The target is a putative 3-methyladenine DNA glycosylase from Actinomycetes.

Target sequence: MTSDDDVAARAVALLGRELRGHGVTVRITEVEAYGGILDPASHAYTRTPRSEIMYGPPWRLYVYRSYGIHWCANVVTGPTEQAAAVLVRAGRVVDGLDLARERRGDVADTRLARGPGNLAQALGISATDLGTDLLDPTGVHLGPGPTDEPDVASGPRVGVAQAADIPWRFWIAGDPTVSAYRRSPRAPRG

Starting minibinder sequence: DLDEPYEVLEFYISEIVDYFTDPTPKDPQEVADLRALLARLEAAAAAIVADDGSRAEELRELSRRLKREFLERFGHLFFAPAGIAEMLQ

Predicted structure:
Amino acid sequence: MTSDDDVAARAVALLGRELRGHGVTVRITEVEAYGGILDPASHAYTRTPRSEIMYGPPWRLYVYRSYGIHWCANVVTGPTEQAAAVLVRAGRVVDGLDLARERRGDVADTRLARGPGNLAQALGISATDLGTDLLDPTGVHLGPGPTDEPDVASGPRVGVAQAADIPWRFWIAGDPTVSAYRRSPRAPRG
Amino acid sequence: DLDEPYEVLEFYISEIVDYFTDPTPKDPQEVADLRALLARLEAAAAAIVADDGSRAEELRELSRRLKREFLERFGHLFFAPAGIAEMLQ
């Protein structure tokens, strides 16, 4: 049973950490936390073949295709059977800039990995990376954290229809790579 | 079921909104044209939210048409050519 404080803390711990994949390194600047059966915005709110990976060992890459448009990359963070994951929403490309630009097109460097789909595209993440052990440097993996503790801000998750007020989006304050917030029009007006 | 048409609209709305937060200088006419399309995307998304099921095929087709228009006219501001081609399939 993973507490809400543990879910949030594991997400915050990823800020400023490197994510390395397919010749590109991104320093993570924005994340969102998702829980399990108590979080209606989580895929793991219901245990299905799709969400099963969130109930598995931590530090696995959970990749899914969002409505045929783009990939989303998530870090499984909960202990086995205690579903939790962190969506990586934005980052700063710190290595492999030419390859990131090739994947992303003619966009400003601050936009290369701004937004979860753009981040996955910059890193070359696709279905073949599903289940990758992020502690193993031979594939997509997590690298070192920041030298200094980042100035962390928090707020509501972007675009969720349920639990729209839970402050489980975390970002490095003032970082230009952080994506814009948009409350889902489907979210209840509180 | 209008979940996919809705989420497709919301994705492109979010990309456009994010594009406008970027301080990089932009062509004013292109900005004006993109804002006009943004308003149409937002109106379509709102129509889906308000729909009682009676306009499902109409709204599904509207979503497809707006996605195609966005990608053909403005996709180069957001994605590489290969990405645009994949989304248009």

All structures and outcomes here are computed predictions, and none has been tested by experiment.

## Trial 1: D3I+E4I+E7D

According to the prediction, the D3I+E4I+E7D variant binds far worse than the starting design. In the binder's first helix, Asp3 gives up a salt bridge to target Arg186, and position 4 leaves target Tyr67. Asp7 stays against Tyr67 and pairs with Arg186, but apparently cannot compensate. The starting design remains the current lead.

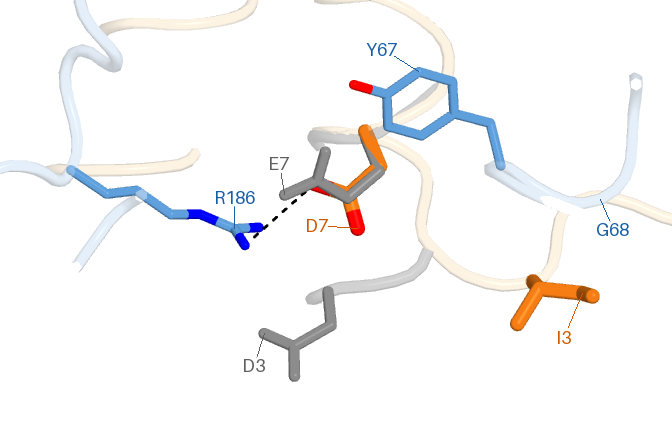
E7D and D3I, with old side chains in gray, new ones in orange, and target Tyr67, Gly68 and Arg186 in blue. The close-ups each come from a single predicted structure, whose polar contacts are dashed; only those that persist from model to model count as bonds in the text.

## Trial 2: E4F+D18W+F79N

Built from the current lead, E4F+D18W+F79N is predicted to be a much weaker binder. It cannot be placed reliably on the target, so only the old contacts offer clues. Binder Asp18 had a salt bridge to target Arg114 and a hydrogen bond to the backbone of target Ala180. Bulky, uncharged tryptophan seems a poor substitute, though the other edits may contribute.

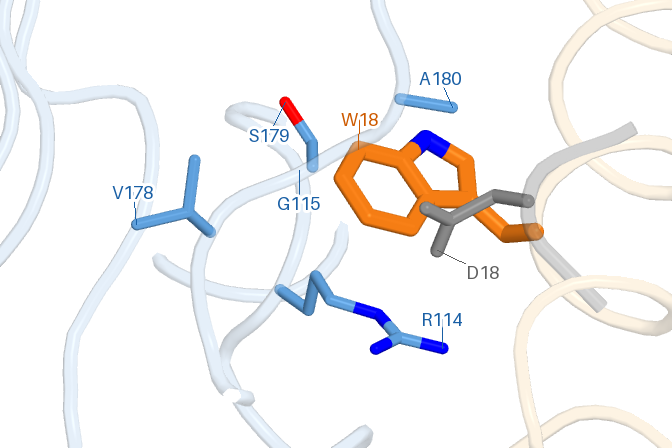
D18W, overlaid on the current lead's pose, near target Arg114, Ser179 and Ala180.

## Trial 3: E10D+A50R+H76Y

With E10D+A50R+H76Y, modelled binding holds about steady. The binder's shorter Asp10 keeps the salt bridge to target Arg182 but loses touch with target Pro185, while Arg50 and Tyr76 make no lasting contact. Elsewhere, binder Glu42 loses its bridge to Arg182 as Asp22 gains one to target Arg111, so gains and losses may cancel. The current lead stays.

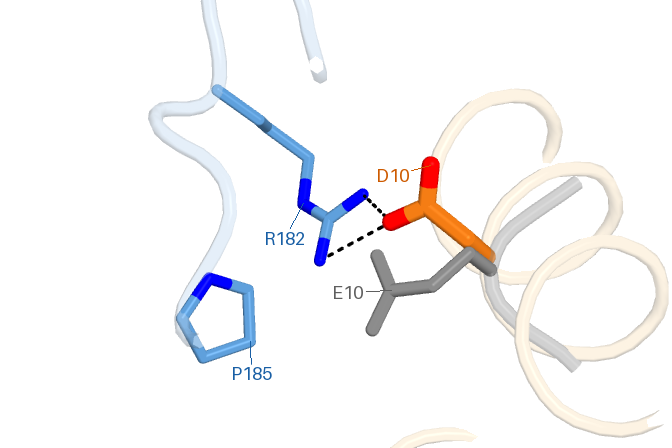
E10D beside target Arg182 and Pro185.

## Trial 4: E10D+F79H+A80S

Upon E10D+F79H+A80S, the complex is expected to form less readily. Binder Ser80 adds a hydrogen bond to the backbone of target Arg103, but binder Glu15 loses its bond to target Asn118. Since E10D was tolerated in the previous combination, suspicion falls on the loop edits, though neither is isolated. None is kept.

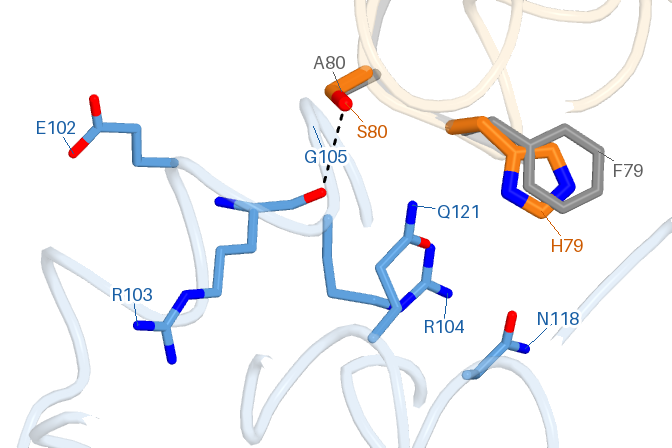
A80S and F79H near target Arg103, Arg104, Asn118 and Gln121.

## Trial 5: E7H+L38D+G83R

The prediction has E7H+L38D+G83R binding better than the current lead. Binder His7 rests against target Tyr67, as glutamate did, and adds a hydrogen bond to it, as does binder Asp3. In the binder's fourth helix, Arg83 lies along target Gln121, which glycine only grazed, despite the nearby positive charge of target Arg65. Binder position 38 has no steady contact before or after.

A closer fit at positions 7 and 83 is a plausible explanation, but the credit cannot be divided. All three edits are carried forward.

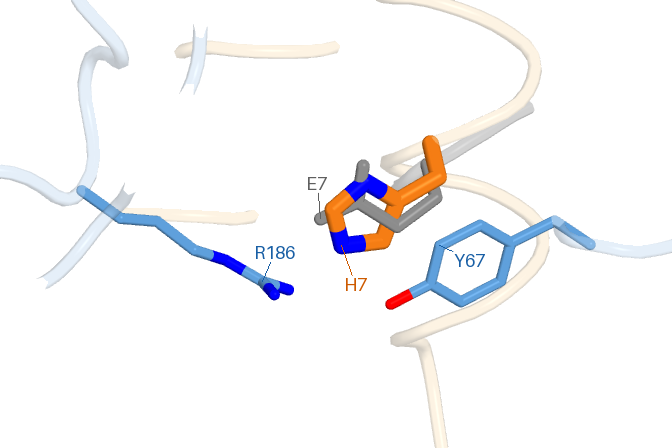
E7H beside target Tyr67 and Arg186.

## Trial 6: L2D+A80H+R83N

Made from this new lead, L2D+A80H+R83N is computed to be the weaker binder. Binder His80 gains contact with target Arg103 and Gly105, but the shorter Asn83 only brushes target Gln121. Next to the new Asp2, binder Asp3 loses its bonds to target Tyr67 and Arg186. The losses seem to outweigh the gains, and the edits are dropped.

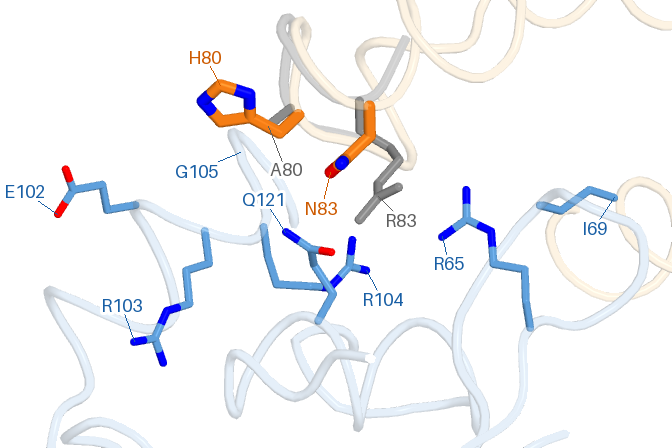
A80H and R83N near target Arg65, Arg103, Gly105 and Gln121.

## Trial 7: D18W+F78Q

With D18W+F78Q, predicted binding drops sharply. No dependable arrangement of the complex emerges. Binder Phe78 had bonded to target Arg104 through its backbone, which glutamine could in principle also do, whereas tryptophan cannot reproduce the Asp18 salt bridge. This second setback involving D18W suggests that the aspartate matters, without proving it. The current lead stands.

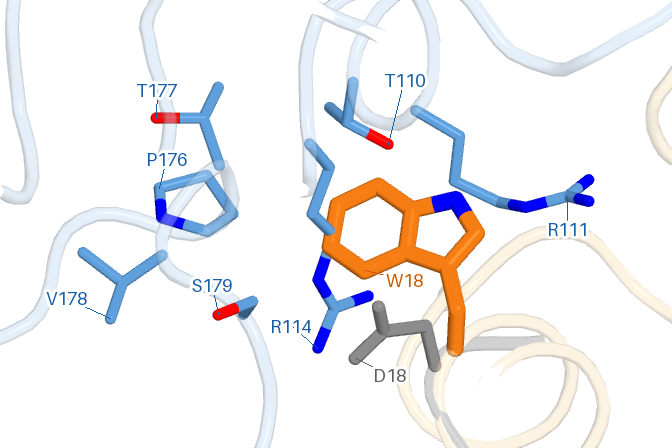
D18W, superimposed on the current lead's pose, near target Arg111, Arg114 and Ser179.

## Trial 8: E15M+D22R+E86D

After E15M+D22R+E86D, the modelled complex forms far less readily. Its geometry is uncertain, and the edits are discarded. Previously, binder Glu15 bonded to target Asn118, Glu86 paired with target Arg65, and Asp22 bonded to target Thr110 while lying against Arg111. An arginine at position 22 could repel Arg111, although all three edits alter polar contacts.

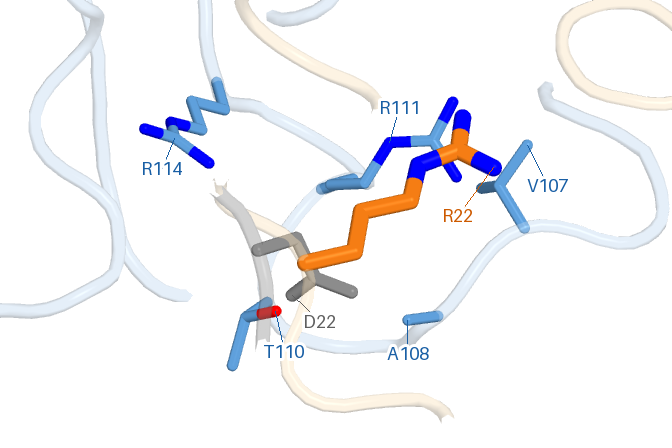
D22R, laid onto the current lead's pose, near target Thr110, Arg111 and Arg114.

## Trial 9: Y6K

According to the prediction, Y6K binds far worse than the current lead. Binder Tyr6 lay against target Pro185 and Arg186. Lysine still touches Arg186, but replaces a broad aromatic ring with a like charge. The bonds from binder Asp3 to target Tyr67 and from binder Glu10 to target Arg182 also disappear. Repulsion and poorer packing probably unsettle this end of the helix, so Tyr6 stays.

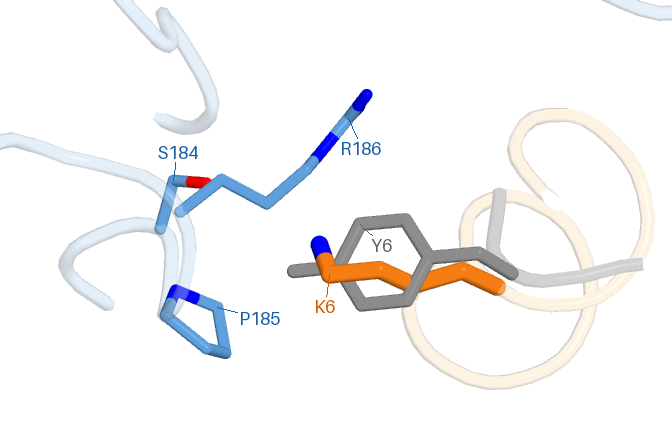
Y6K beside target Ser184, Pro185 and Arg186.

## Trial 10: I13Q

The I13Q variant of the current lead is expected to be the weaker binder. Binder Ile13 nestled against target Arg182, whereas glutamine finds no lasting partner. Arginine has a hydrocarbon stem as well as a charged tip, which may explain why a nonpolar neighbor suits it. Isoleucine is retained.

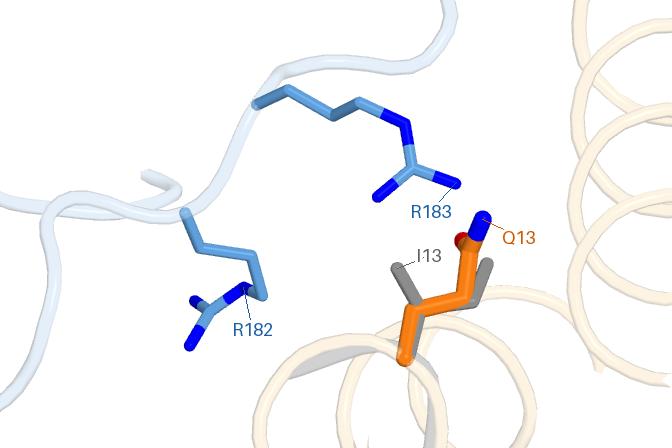
I13Q beside target Arg182 and Arg183.

## Trial 11: D22W+V49R

With D22W+V49R, computed binding falls steeply. The model cannot settle where the variant sits. Tryptophan removes the binder's small acid beside target Thr110 and Arg111, while Arg49 puts a long, positive side chain where valine met target Pro185, in an arginine-rich loop. Either could be responsible, and neither is kept.

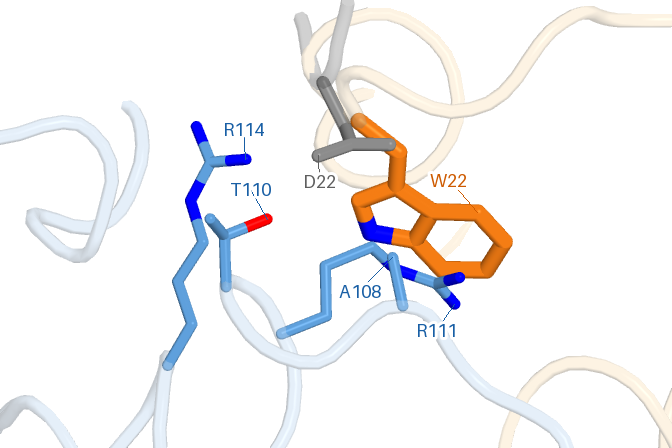
D22W, overlaid on the current lead's pose, near target Thr110, Arg111 and Arg114.

## Trial 12: M87L

Upon M87L, the complex is predicted to form more readily. In the current lead, Met87 of the fourth helix has no steady target contact, and leucine only skims target Ile69. Binder Thr24 also comes to rest against target Ala108. A less flexible hydrophobic side chain may help seat the helix, but these modest contacts do not fully explain the gain. M87L joins the current lead.

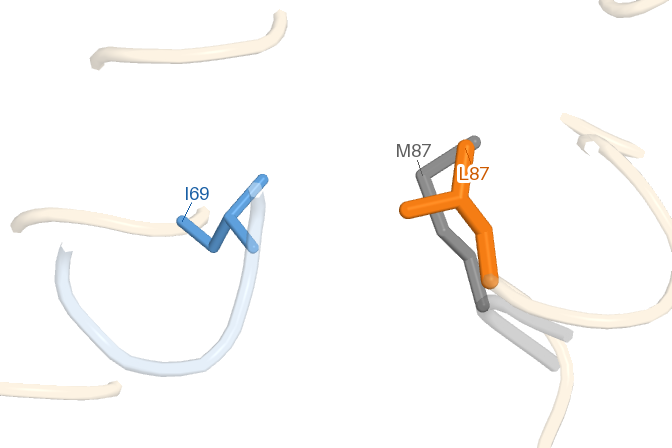
M87L beside target Ile69.

## Trial 13: H7V+E10V+F78Y

The model has H7V+E10V+F78Y binding far worse than the current lead. It yields no trustworthy placement. Valine side chains can supply neither the hydrogen bond from binder His7 to target Tyr67 nor the salt bridge from binder Glu10 to target Arg182. That is a likely cost, while the effect of the added hydroxyl at position 78 is unknown. The edits are set aside.

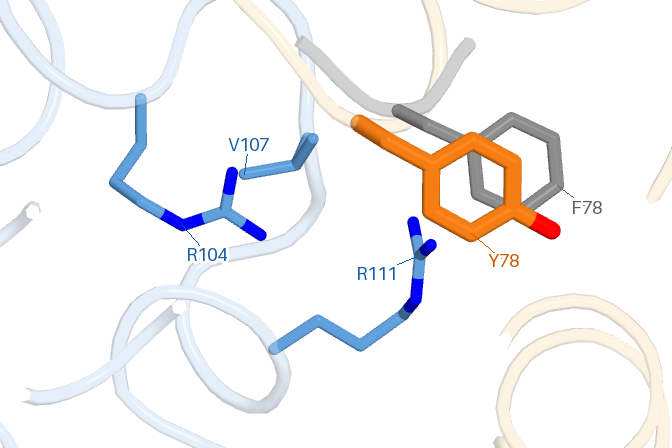
F78Y near target Arg104, Val107 and Arg111.

## Trial 14: Y19Q+T21E+D22Y

Derived from the same lead, Y19Q+T21E+D22Y is predicted to be much the weaker binder. Its position on the target is unresolved. Binder Thr21 had hydrogen-bonded to target Arg114 and Asp22 to target Thr110, with Tyr19 lightly touching target Arg111. Adding an acid near Arg114 does not rescue this combination, perhaps because reach and shape matter alongside charge. The current lead is unchanged.

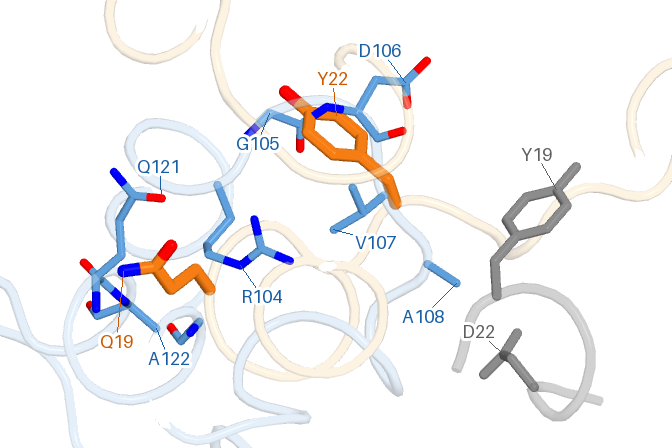
D22Y and Y19Q, superimposed on the current lead's pose, near target Arg104, Val107, Ala108 and Asn118.

## Trial 15: L77F+R83V

With L77F+R83V, binding drops heavily, per the model. Binder Phe77 preserves the backbone hydrogen bond to target Arg111. Val83, however, loses arginine's hydrogen bond to the backbone of target Ile69 and scarcely reaches target Gln121. As with R83N, a shorter side chain may be the problem, though the bulk of Phe77 could also hurt. Both edits are dropped.

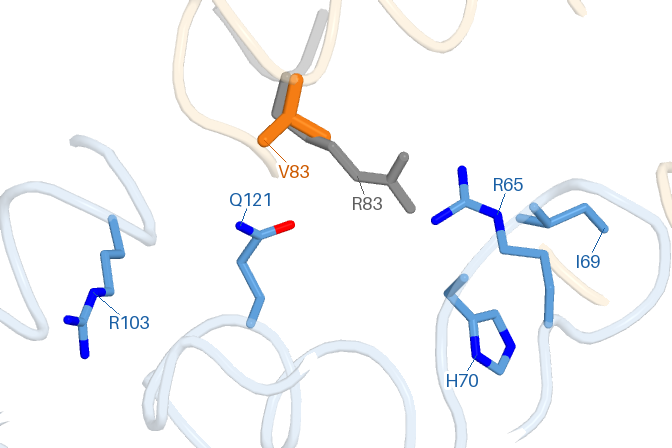
R83V near target Arg65, Ile69, Arg103 and Gln121.

## Trial 16: E10R+D18N+E42A

After E10R+D18N+E42A, the complex is expected to form far less readily. No reliable bound structure results. Binder Glu10 and Glu42 had paired with target Arg182, and Asp18 with target Arg114. Removing these acids and adding a positive charge probably spoils the electrostatic match, so the current lead stays.

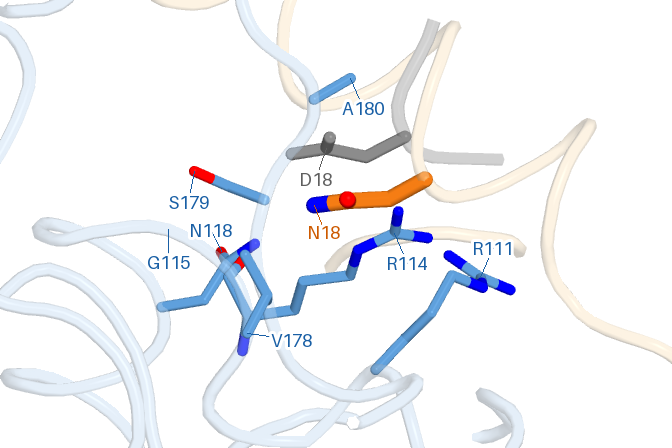
D18N, laid onto the current lead's pose, near target Arg114, Ser179 and Ala180.

## Trial 17: E15Q+P23G

According to the prediction, E15Q+P23G binds better than the current lead. Binder Gln15 keeps the hydrogen bond to target Asn118, so that contact needs no charge. Gly23 gives up proline's contact with target Pro176. Nearby, binder Asp22 trades its bond to target Thr110 for a salt bridge to target Arg111, and binder Tyr19 settles against the same arginine.

Glycine may let the loop adjust, though neither edit is tested alone. Both are carried forward.

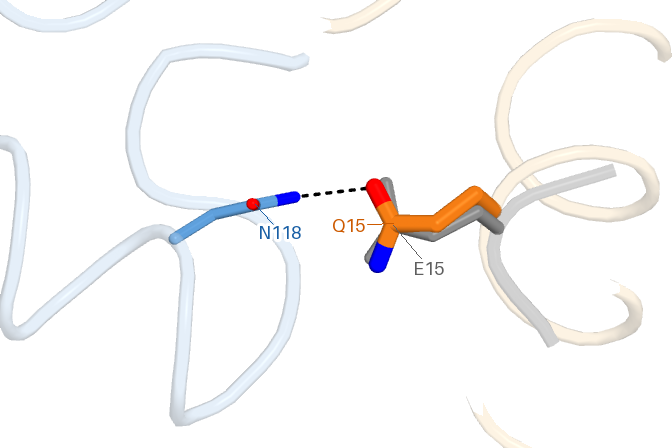
E15Q beside target Asn118.

## What the predictions favor

The best design overall carries E7H+E15Q+P23G+L38D+G83R+M87L. It is predicted to bind far better than the start, with a confidently modelled interface.

Final sequence: DLDEPYHVLEFYISQIVDYFTDGTPKDPQEVADLRALDARLEAAAAAIVADDGSRAEELRELSRRLKREFLERFGHLFFAPARIAELLQ

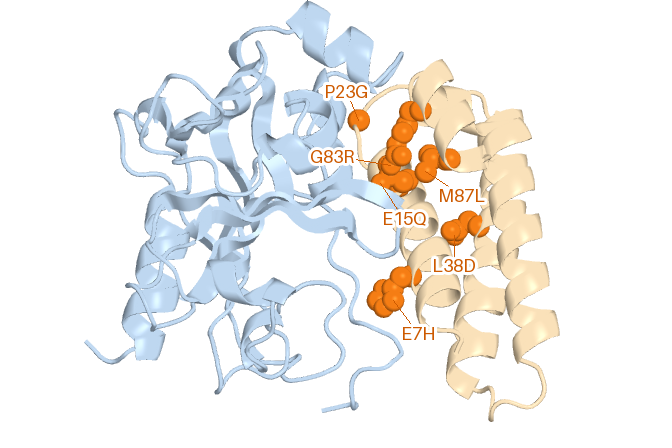
The whole final complex, with the target in pale blue, the binder in pale orange and side chains that differ from the start as orange spheres.

Against this arginine-rich site, the predictions favor well-placed acids. Binder Asp3 pairs with target Arg186, Glu10 and Glu42 with target Arg182, Asp18 with target Arg114, Asp22 with target Arg111, and Glu86 with target Arg65. Every variant that removes the acid at position 3, 10, 18 or 22 fares far worse, although always alongside other edits.

They also favor close packing along the binder's first helix. Single edits support an aromatic ring at position 6 and a hydrophobic side chain at 13, while the unedited Val8 and Phe11 cover target Ile69. Hydrogen-bonding side chains appear to suit binder positions 7 and 15. In the fourth helix, leucine is preferred to methionine at 87, and arginine's long reach seems useful at 83.

The changes to avoid, on these predictions, are stripping the acids that face target arginines, placing bulky residues at binder positions 18 or 22, shortening the side chain at 83, and introducing positive charge at 6, 10 or 22.